Designing an antibody Fv against a DUF4224 domain-containing protein

Target, a DUF4224 domain-containing protein: MNFTITEAEVIRLTGYSRQQLRRLRQGFAQNKGGKEYVADPVLRQGIDWQRYGRAVLYNDCVIGLLMIRKDGA

Starting Fv, with heavy chain (HC) and light chain (LC) each numbered sequentially: VH: QVQLVQSGAEVKKPGSSVKVSCKASGDNFDNRFISWVRQAPGQGLEWMGGILAYHNPTNYAPKFQDTVTITADKSTNTVYMEMRSLRSEDTAVYYCASLLVTATGPPRLDPWGQGTLVTVSS VL: QSALTQPASVSGSPGQSITISCTGTSSDVGRLEYVSWYQQHPGKAPKLMIFDVSERPSGVSNRFSGSKSGNTASLTISGLQVEDEADYYCSSIRRRGLRIVFGGGTKLTVL

Folding the sequences together gives this model.
């Protein structure tokens, strides 16, 4: 797998924030009205992204995936 | 280098469906947003929608959103466009075209398939 | 219905230069981003002549050039030749949603 794109590049190319990308990698949970709402990760480690030390690198294919998801924003 | 080869011409009756295929040969299928563009006789080019083989997200022009379904089969590097509830005004040449989506180059819609004539008549 | 406006036709004589315009709108749908130009001869698929406003694919003559100023893109064909007679379409590729919009097309006649 080719993990060659930096998170800064992904942000620059797609307009996603660092926090949005983190949520796509890790998922998140929130409570509303006493009920927990959970979002599963959208991006899969080892497929869409990988950690190399402190850096997160992305598969080149992620750029198109993220561009499509921003339609209608 | 990629090439797009489409299925053959179709003759259909109003109210039926058609499914046109677009087979991509070459590399980087996952990075390609395969778009569908139609051209009615004597008319201009009209974008219908497309699919990215990576996770299969789609986007459609609003005009086609209710009648067109675009899918991909990664095992054969083939994209399909299915149009339902055909009308005579859907008679057109249907092209697939590839947009390579990477971080390193400007997007370009190239190459194009050879086109598929779909004729809808009673 | 096209968000990109092109003249219906233009004409020129062999050896002259001609320019085809493509005007978008201020709306999201009509905004010019990655502008491309296509040549289409009768019965043939469109051929990419210019992408990203001014870039030529390999194999496209340097007689074809593209530019953009504000919300208007232009295709210029210098040294006009009879085989340049065709329909020409501009397009904008929108990064948001990967939407593609085409102009209405311009018929070029070489007299």
């Amino acid at each position: 797998m080719n993990f060659t794109i930096t998170e800064a590049e992904v942000i620059r190319l797609t307009g996603y924030s660092r926090q949005q990308l983190r949520r796509l990698r890790q998922g998140f949970a929130q409570n509303k009205g006493g009920k927990e709402y959970v979002a599963d990760p959208v991006l899969r480690q080892g497929i869409d992204w990988q950690r190399y030390g402190r850096a997160v690198l992305y598969n080149d294919c992620v750029i198109g995936l993220l561009m499509i998801r921003k339609d209608g924003a | 280098q990629v090439q797009l080869v489409q299925s053959g011409a179709e003759v259909k009756k109003p109210g039926s469906s058609v499914k046109v295929s677009c087979k991509a040969s070459g590399d980087n299928f996952d990075n390609r947003f395969i778009s569908w563009v139609r051209q009615a006789p004597g008319q201009g080019l009209e974008w219908m929608g497309g699919i990215l083989a990576y996770h299969n997200p789609t986007n459609y022009a609003p005009k086609f959103q209710d009648t067109v379904t675009i899918t991909a089969d990664k095992s054969t590097n083939t994209v399909y466009m299915e149009m339902r509830s055909l009308r005579s005004e859907d008679t057109a040449v249907y092209y697939c075209a590839s947009l390579l989506v990477t971080a390193t180059g400007p997007p370009r819609l190239d190459p194009w398939g050879q086109g598929t004539l779909v004729t809808v008549s009673s | 219905q096209s968000a990109l406006t092109q003249p219906a036709s233009v004409s020129g004589s062999p050896g002259q230069s001609i320019t085809i315009s493509c005007t978008g709108t201020s709306s999201d749908v009509g905004r010019l981003e990655y502008v491309s130009w296509y040549q289409q001869h009768p019965g043939k698929a469109p051929k990419l002549m210019i992408f990203d406003v001014s870039e030529r694919p390999s194999g496209v003559s340097n007689r074809f050039s593209g530019s953009k100023s504000g919300n208007t893109a232009s295709l210029t064909i210098s040294g006009l030749q009879v085989e340049d007679e065709a329909d020409y379409y501009c397009s904008s590729i929108r990064r948001r949603g990967l939407r593609i919009v085409f102009g209405g097309g311009t018929k070029l006649t070489v007299l």

All structures and outcomes here are computed predictions, and none has been tested by experiment.

Candidate 1. HC Y54T changes a CDR-H2 tyrosine that hydrogen-bonds to target D48 and lies against C61, V62 and L65. Note on Y54T: predicted binding stays put. Threonine gives up these contacts and only grazes target R44, while HC A103 picks up target I63. The ring seems dispensable in this setting, but the starting design remains the incumbent.

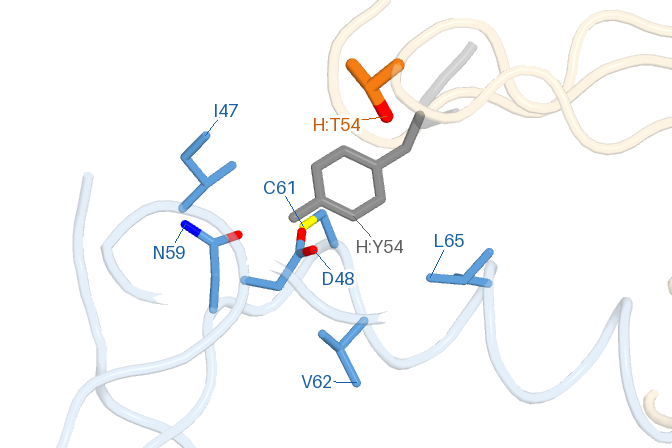
HC Y54T near target D48, C61, V62 and L65, with the old side chain gray, the new one orange and target residues blue. The close-ups each come from a single predicted structure, whose polar contacts are dashed; only those that persist from model to model count as bonds in the text.

Candidate 2. HC L52Y + LC R99K alters a CDR-H2 leucine resting on target helix residues G64, L65 and I68, and a CDR-L3 arginine salt-bridged to target D71. With both in place, the target is predicted to be engaged better than by the incumbent. Tyrosine keeps the leucine's contacts and reaches C61, hydrogen-bonding to its backbone, while lysine preserves the salt bridge. The added bond is a plausible cause, though neither mutation is tested alone. Both are carried forward.

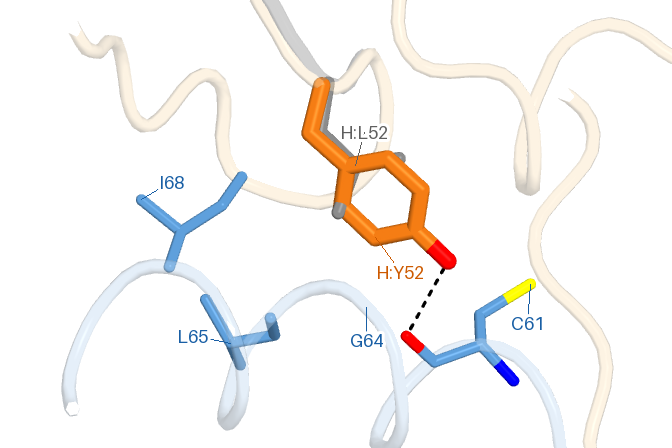
HC L52Y with target C61, G64, L65 and I68.

Candidate 3. LC R96I replaces a CDR-L3 arginine that leans on target D71. With I96 in place, modelled binding is about the same as for the incumbent. Isoleucine touches D71 too, suggesting that this contact does not depend on charge. The mutation is not kept.

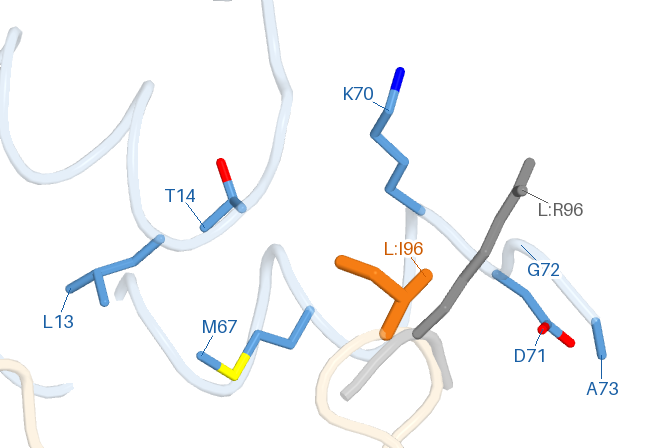
LC R96I with target residues including T14, K70 and D71.

Candidate 4. HC P57N + HC A103P removes a CDR-H2 proline that sits on target L65 and I68, and a CDR-H3 alanine that touches target I5 and makes a backbone hydrogen bond to D60. The thing to know about this pair is that it greatly weakens the predicted interaction. No reliable binding arrangement emerges. Asparagine is more polar and flexible than proline, and a new proline constrains the backbone and has no amide hydrogen to donate, so either mutation could be responsible.

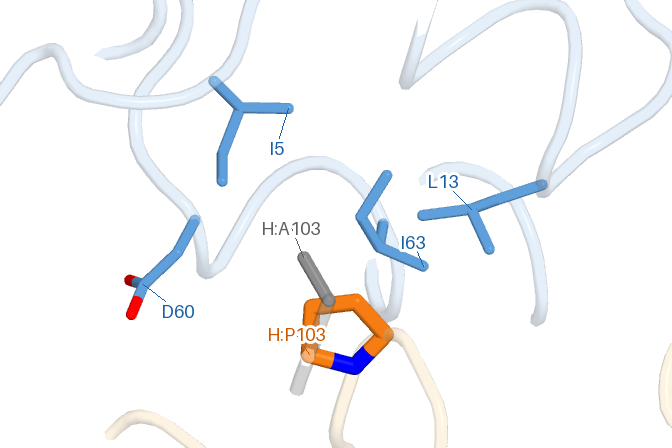
HC A103P with target I5, L13, D60 and I63.

Candidate 5. HC Y52W enlarges the ring that covers target G64, L65 and I68 and bonds to the C61 backbone. Note on Y52W: predicted binding goes down sharply. The Fv can no longer be placed with confidence. Tryptophan lacks the hydroxyl, and its fused rings may be too broad to settle against the helix.

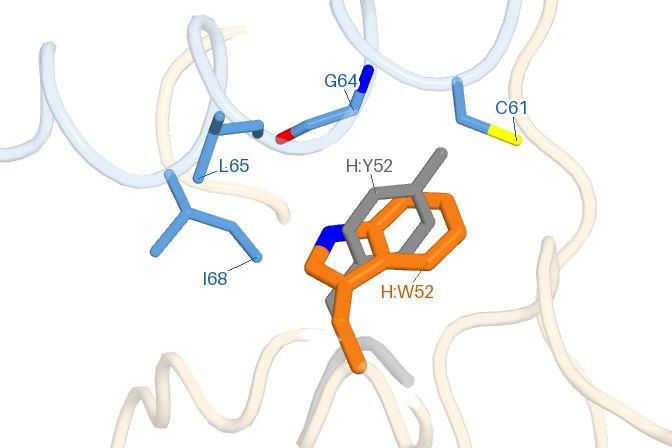
HC Y52W laid onto the earlier design's pose, with target C61, G64, L65 and I68.

Candidate 6. HC Y52H puts a smaller ring in place of the same tyrosine, which spans target C61 to I68. With H52 in place, the target is predicted to be engaged far worse than by the incumbent. Again the docking is uncertain. Histidine is probably too short to reach the C61 backbone and too polar for L65 and I68. Aromatic character alone appears insufficient, and Y52 stays.

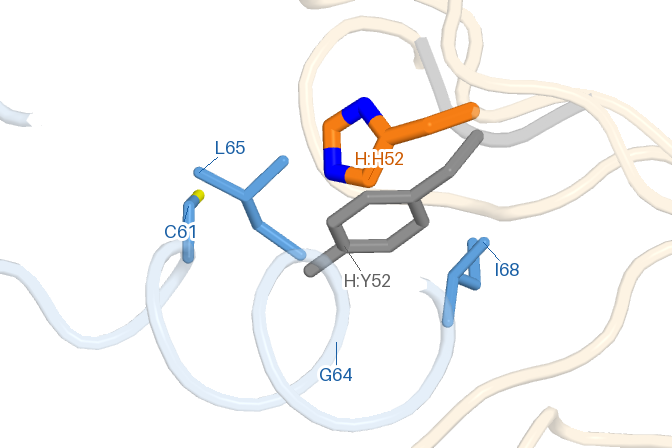
HC Y52H laid onto the earlier design's pose, with target C61, G64, L65 and I68.

Candidate 7. HC N59R + LC L98K changes a CDR-H2 asparagine that brushes target D71 and a CDR-L3 leucine nestled against target M67 and I68. With these in place, computed binding is far weaker than for the incumbent. There is no trustworthy complex to inspect. Burying lysine against nonpolar side chains would be costly, and arginine may crowd position 59, but the effects cannot be separated.

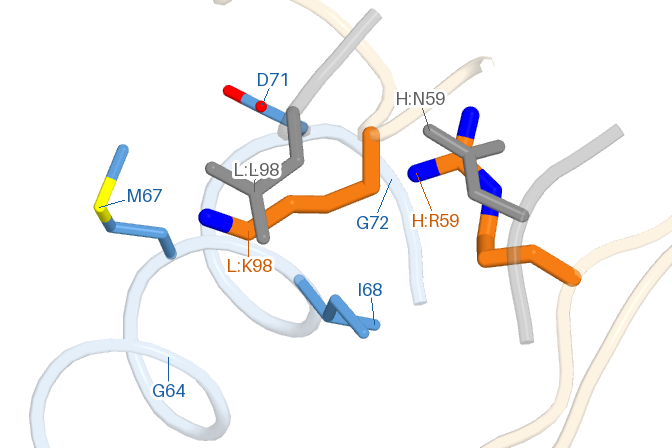
LC L98K and HC N59R with target residues including M67, I68 and D71.

Candidate 8. HC Y54D replaces a tyrosine that now hydrogen-bonds to target D48 and the I47 backbone, and contacts N59, C61, V62 and L65 on the target. The thing to know about Y54D is that it severely weakens the modelled interaction. The Fv finds no convincing position. Since threonine is tolerated in the starting design, losing the ring may matter less than placing a negative charge beside D48.

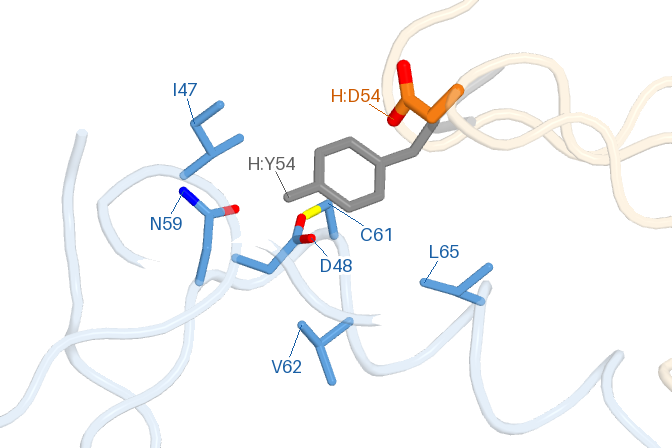
HC Y54D with target I47, D48, N59, C61, V62 and L65.

Candidate 9. HC H55R changes a CDR-H2 histidine that hydrogen-bonds to target loop residues R44 and D48 and touches L65. Note on H55R: predicted binding goes up. Arginine forms a salt bridge with D48, bonds to the V42 backbone and still contacts R44 and L65. The charge pairing probably outweighs both the nearby positive charge of R44 and the contact HC Y54 loses with target V62. This becomes the incumbent.

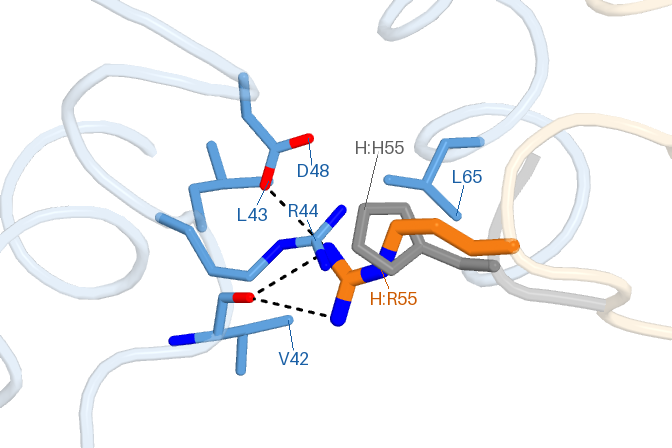
HC H55R with target V42, L43, R44, D48 and L65.

Candidate 10. HC N59L replaces the asparagine, now resting against target I68, with a nonpolar residue of similar size. With L59 in place, the target is engaged worse than by the incumbent in the prediction. Leucine also touches I68, while HC R55 stops leaning on target R44. These contacts explain little. Asparagine bonds to target D71 in the starting design, so a small polar group may suit this spot.

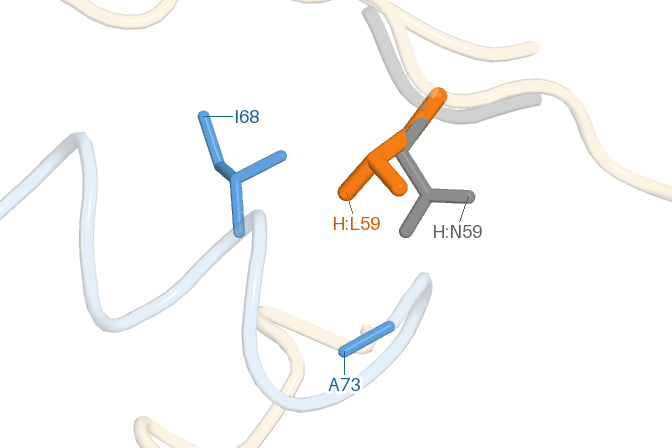
HC N59L with target I68 and A73.

Candidate 11. LC R96I returns, now alongside HC R55, where the arginine at LC 96 only skims target M67, K70 and D71. With I96 in place, predicted binding is stronger than for the incumbent. Isoleucine fits against target T14, K70 and D71, and neighbouring LC R95 gains target L13, although HC V101 loses G64. Closer packing and the removal of a positive charge near K70 may both help. The contrast with candidate 3 suggests that a mutation's value depends on its background. I96 is carried forward.

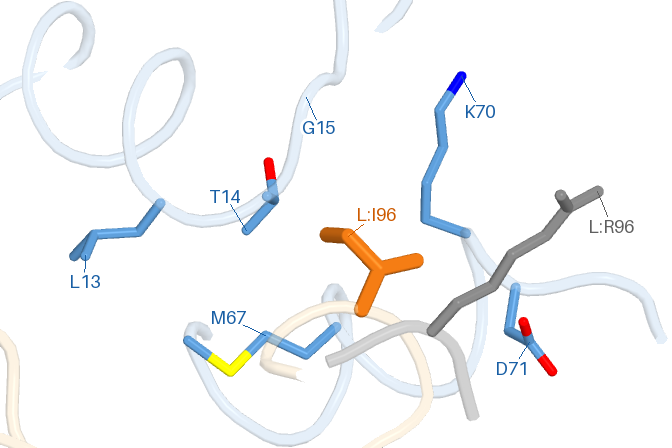
LC R96I with target L13, T14, G15, M67, K70 and D71.

Candidate 12. HC Y52L + LC P57A reverts the tyrosine bonded to the target C61 backbone and changes a CDR-L2 proline with no stable target contact. The thing to know about this pair is that it weakens the computed interaction. Leucine retains G64, L65 and I68 but loses C61, and alanine makes no lasting contact. CDR-H3 contacts shift, and LC I96 leaves target T14. The lost hydrogen bond is the likeliest cause, though it is not isolated.

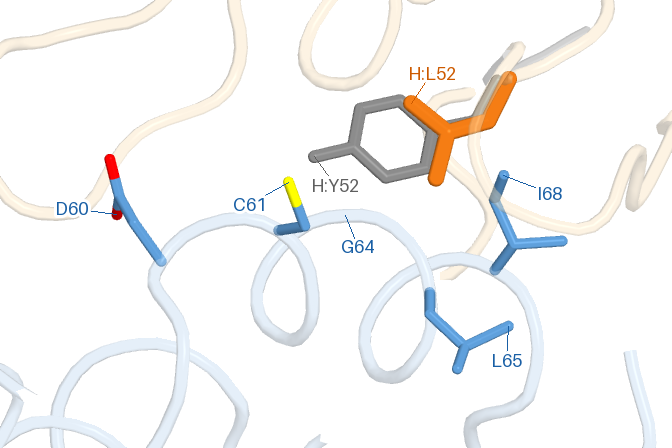
HC Y52L with target D60, C61, G64, L65 and I68.

Candidate 13. HC Y52L + HC N56D pairs the same reversion with a change to a CDR-H2 asparagine that has no consistent target partner. Note on this pair: predicted binding goes down. Aspartate finds no partner either. Leucine again loses target C61, and HC V101 again trades target M67 for G64. Seeing a decline with different companion mutations strengthens the case for tyrosine, which stays.

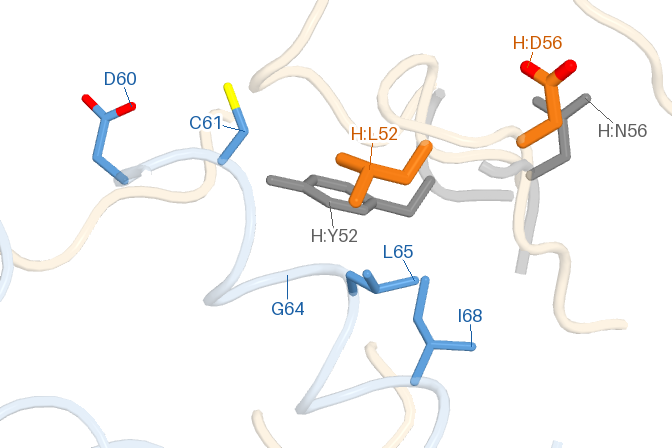
HC Y52L and HC N56D with target D60, C61, G64, L65 and I68.

Candidate 14. HC R55K replaces the arginine that pairs with target D48, bonds to the V42 backbone and touches L65. With K55 in place, the target is predicted to be engaged about as well as by the incumbent. Lysine keeps the salt bridge and the L65 contact, dropping both the V42 bond and the close approach to R44. A long cationic side chain seems to be what counts. R55 is retained.

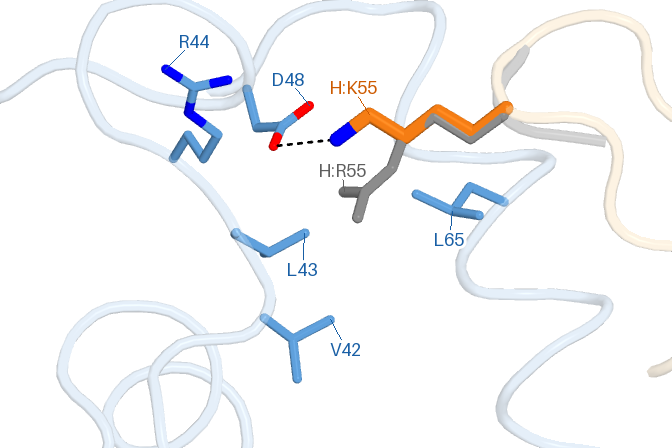
HC R55K with target V42, L43, R44, D48 and L65.

Candidate 15. LC R31K changes a CDR-L1 arginine without a persistent target contact. With K31 in place, modelled binding is about the same as for the incumbent. Lysine likewise stays clear, and a charge-preserving swap outside the interface probably has little to act on. It is not adopted.

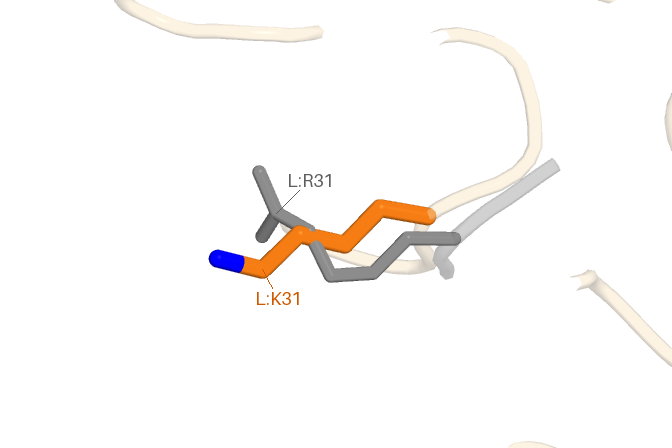
LC R31K, with no target residue near enough to draw.

Candidate 16. HC P57N + HC V101M changes the proline on target L65 and I68, and a CDR-H3 valine on target I63 and M67. The thing to know about this pair is that it greatly weakens the predicted interaction. Asparagine keeps only I68, methionine touches G64 instead of the valine's partners, and LC I96 loses target T14. Reduced hydrophobic packing is a likely reason. P57N also appears in candidate 4, which makes it a suspect, but it is never tested alone.

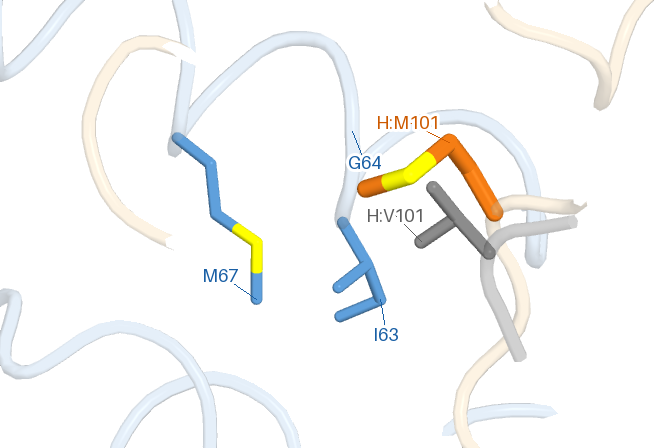
HC V101M with target I63, G64 and M67.

The best design is candidate 11, carrying HC L52Y + HC H55R + LC R96I + LC R99K. It is predicted to bind far better than the starting Fv, with moderate confidence in the modelled interface.

Final sequence: VH: QVQLVQSGAEVKKPGSSVKVSCKASGDNFDNRFISWVRQAPGQGLEWMGGIYAYRNPTNYAPKFQDTVTITADKSTNTVYMEMRSLRSEDTAVYYCASLLVTATGPPRLDPWGQGTLVTVSS VL: QSALTQPASVSGSPGQSITISCTGTSSDVGRLEYVSWYQQHPGKAPKLMIFDVSERPSGVSNRFSGSKSGNTASLTISGLQVEDEADYYCSSIRRIGLKIVFGGGTKLTVL

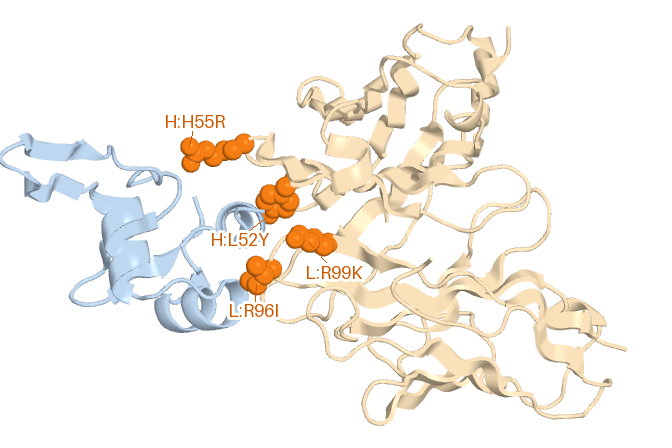
The final complex, with the target pale blue, the binder pale orange and side chains that differ from the start as orange spheres.

The predictions favor a binder that covers the target helix from C61 to D71 with mostly nonpolar side chains and meets the flanking acids with positive charges. HC 52 does best as tyrosine, lying over target G64, L65 and I68 while bonding to the C61 backbone. HC F33, HC P57, HC V101 and LC L98 complete the cover over target I63, L65, M67 and I68, and LC G97 bonds backbone to backbone with M67. Target D48 pairs well with arginine or lysine at HC 55, beside a neutral residue at HC 54. Target D71 takes a salt bridge from LC K99 and a hydrogen bond from HC N59. With HC R55 present, isoleucine is preferred at LC 96, near target T14 and K70.

The predictions disfavor tryptophan or histidine at HC 52, aspartate at HC 54 and leucine at HC 59. Leucine at HC 52, asparagine at HC 57, arginine at HC 59, methionine at HC 101, proline at HC 103 and lysine at LC 98 also look best avoided, though that evidence comes only from paired mutations.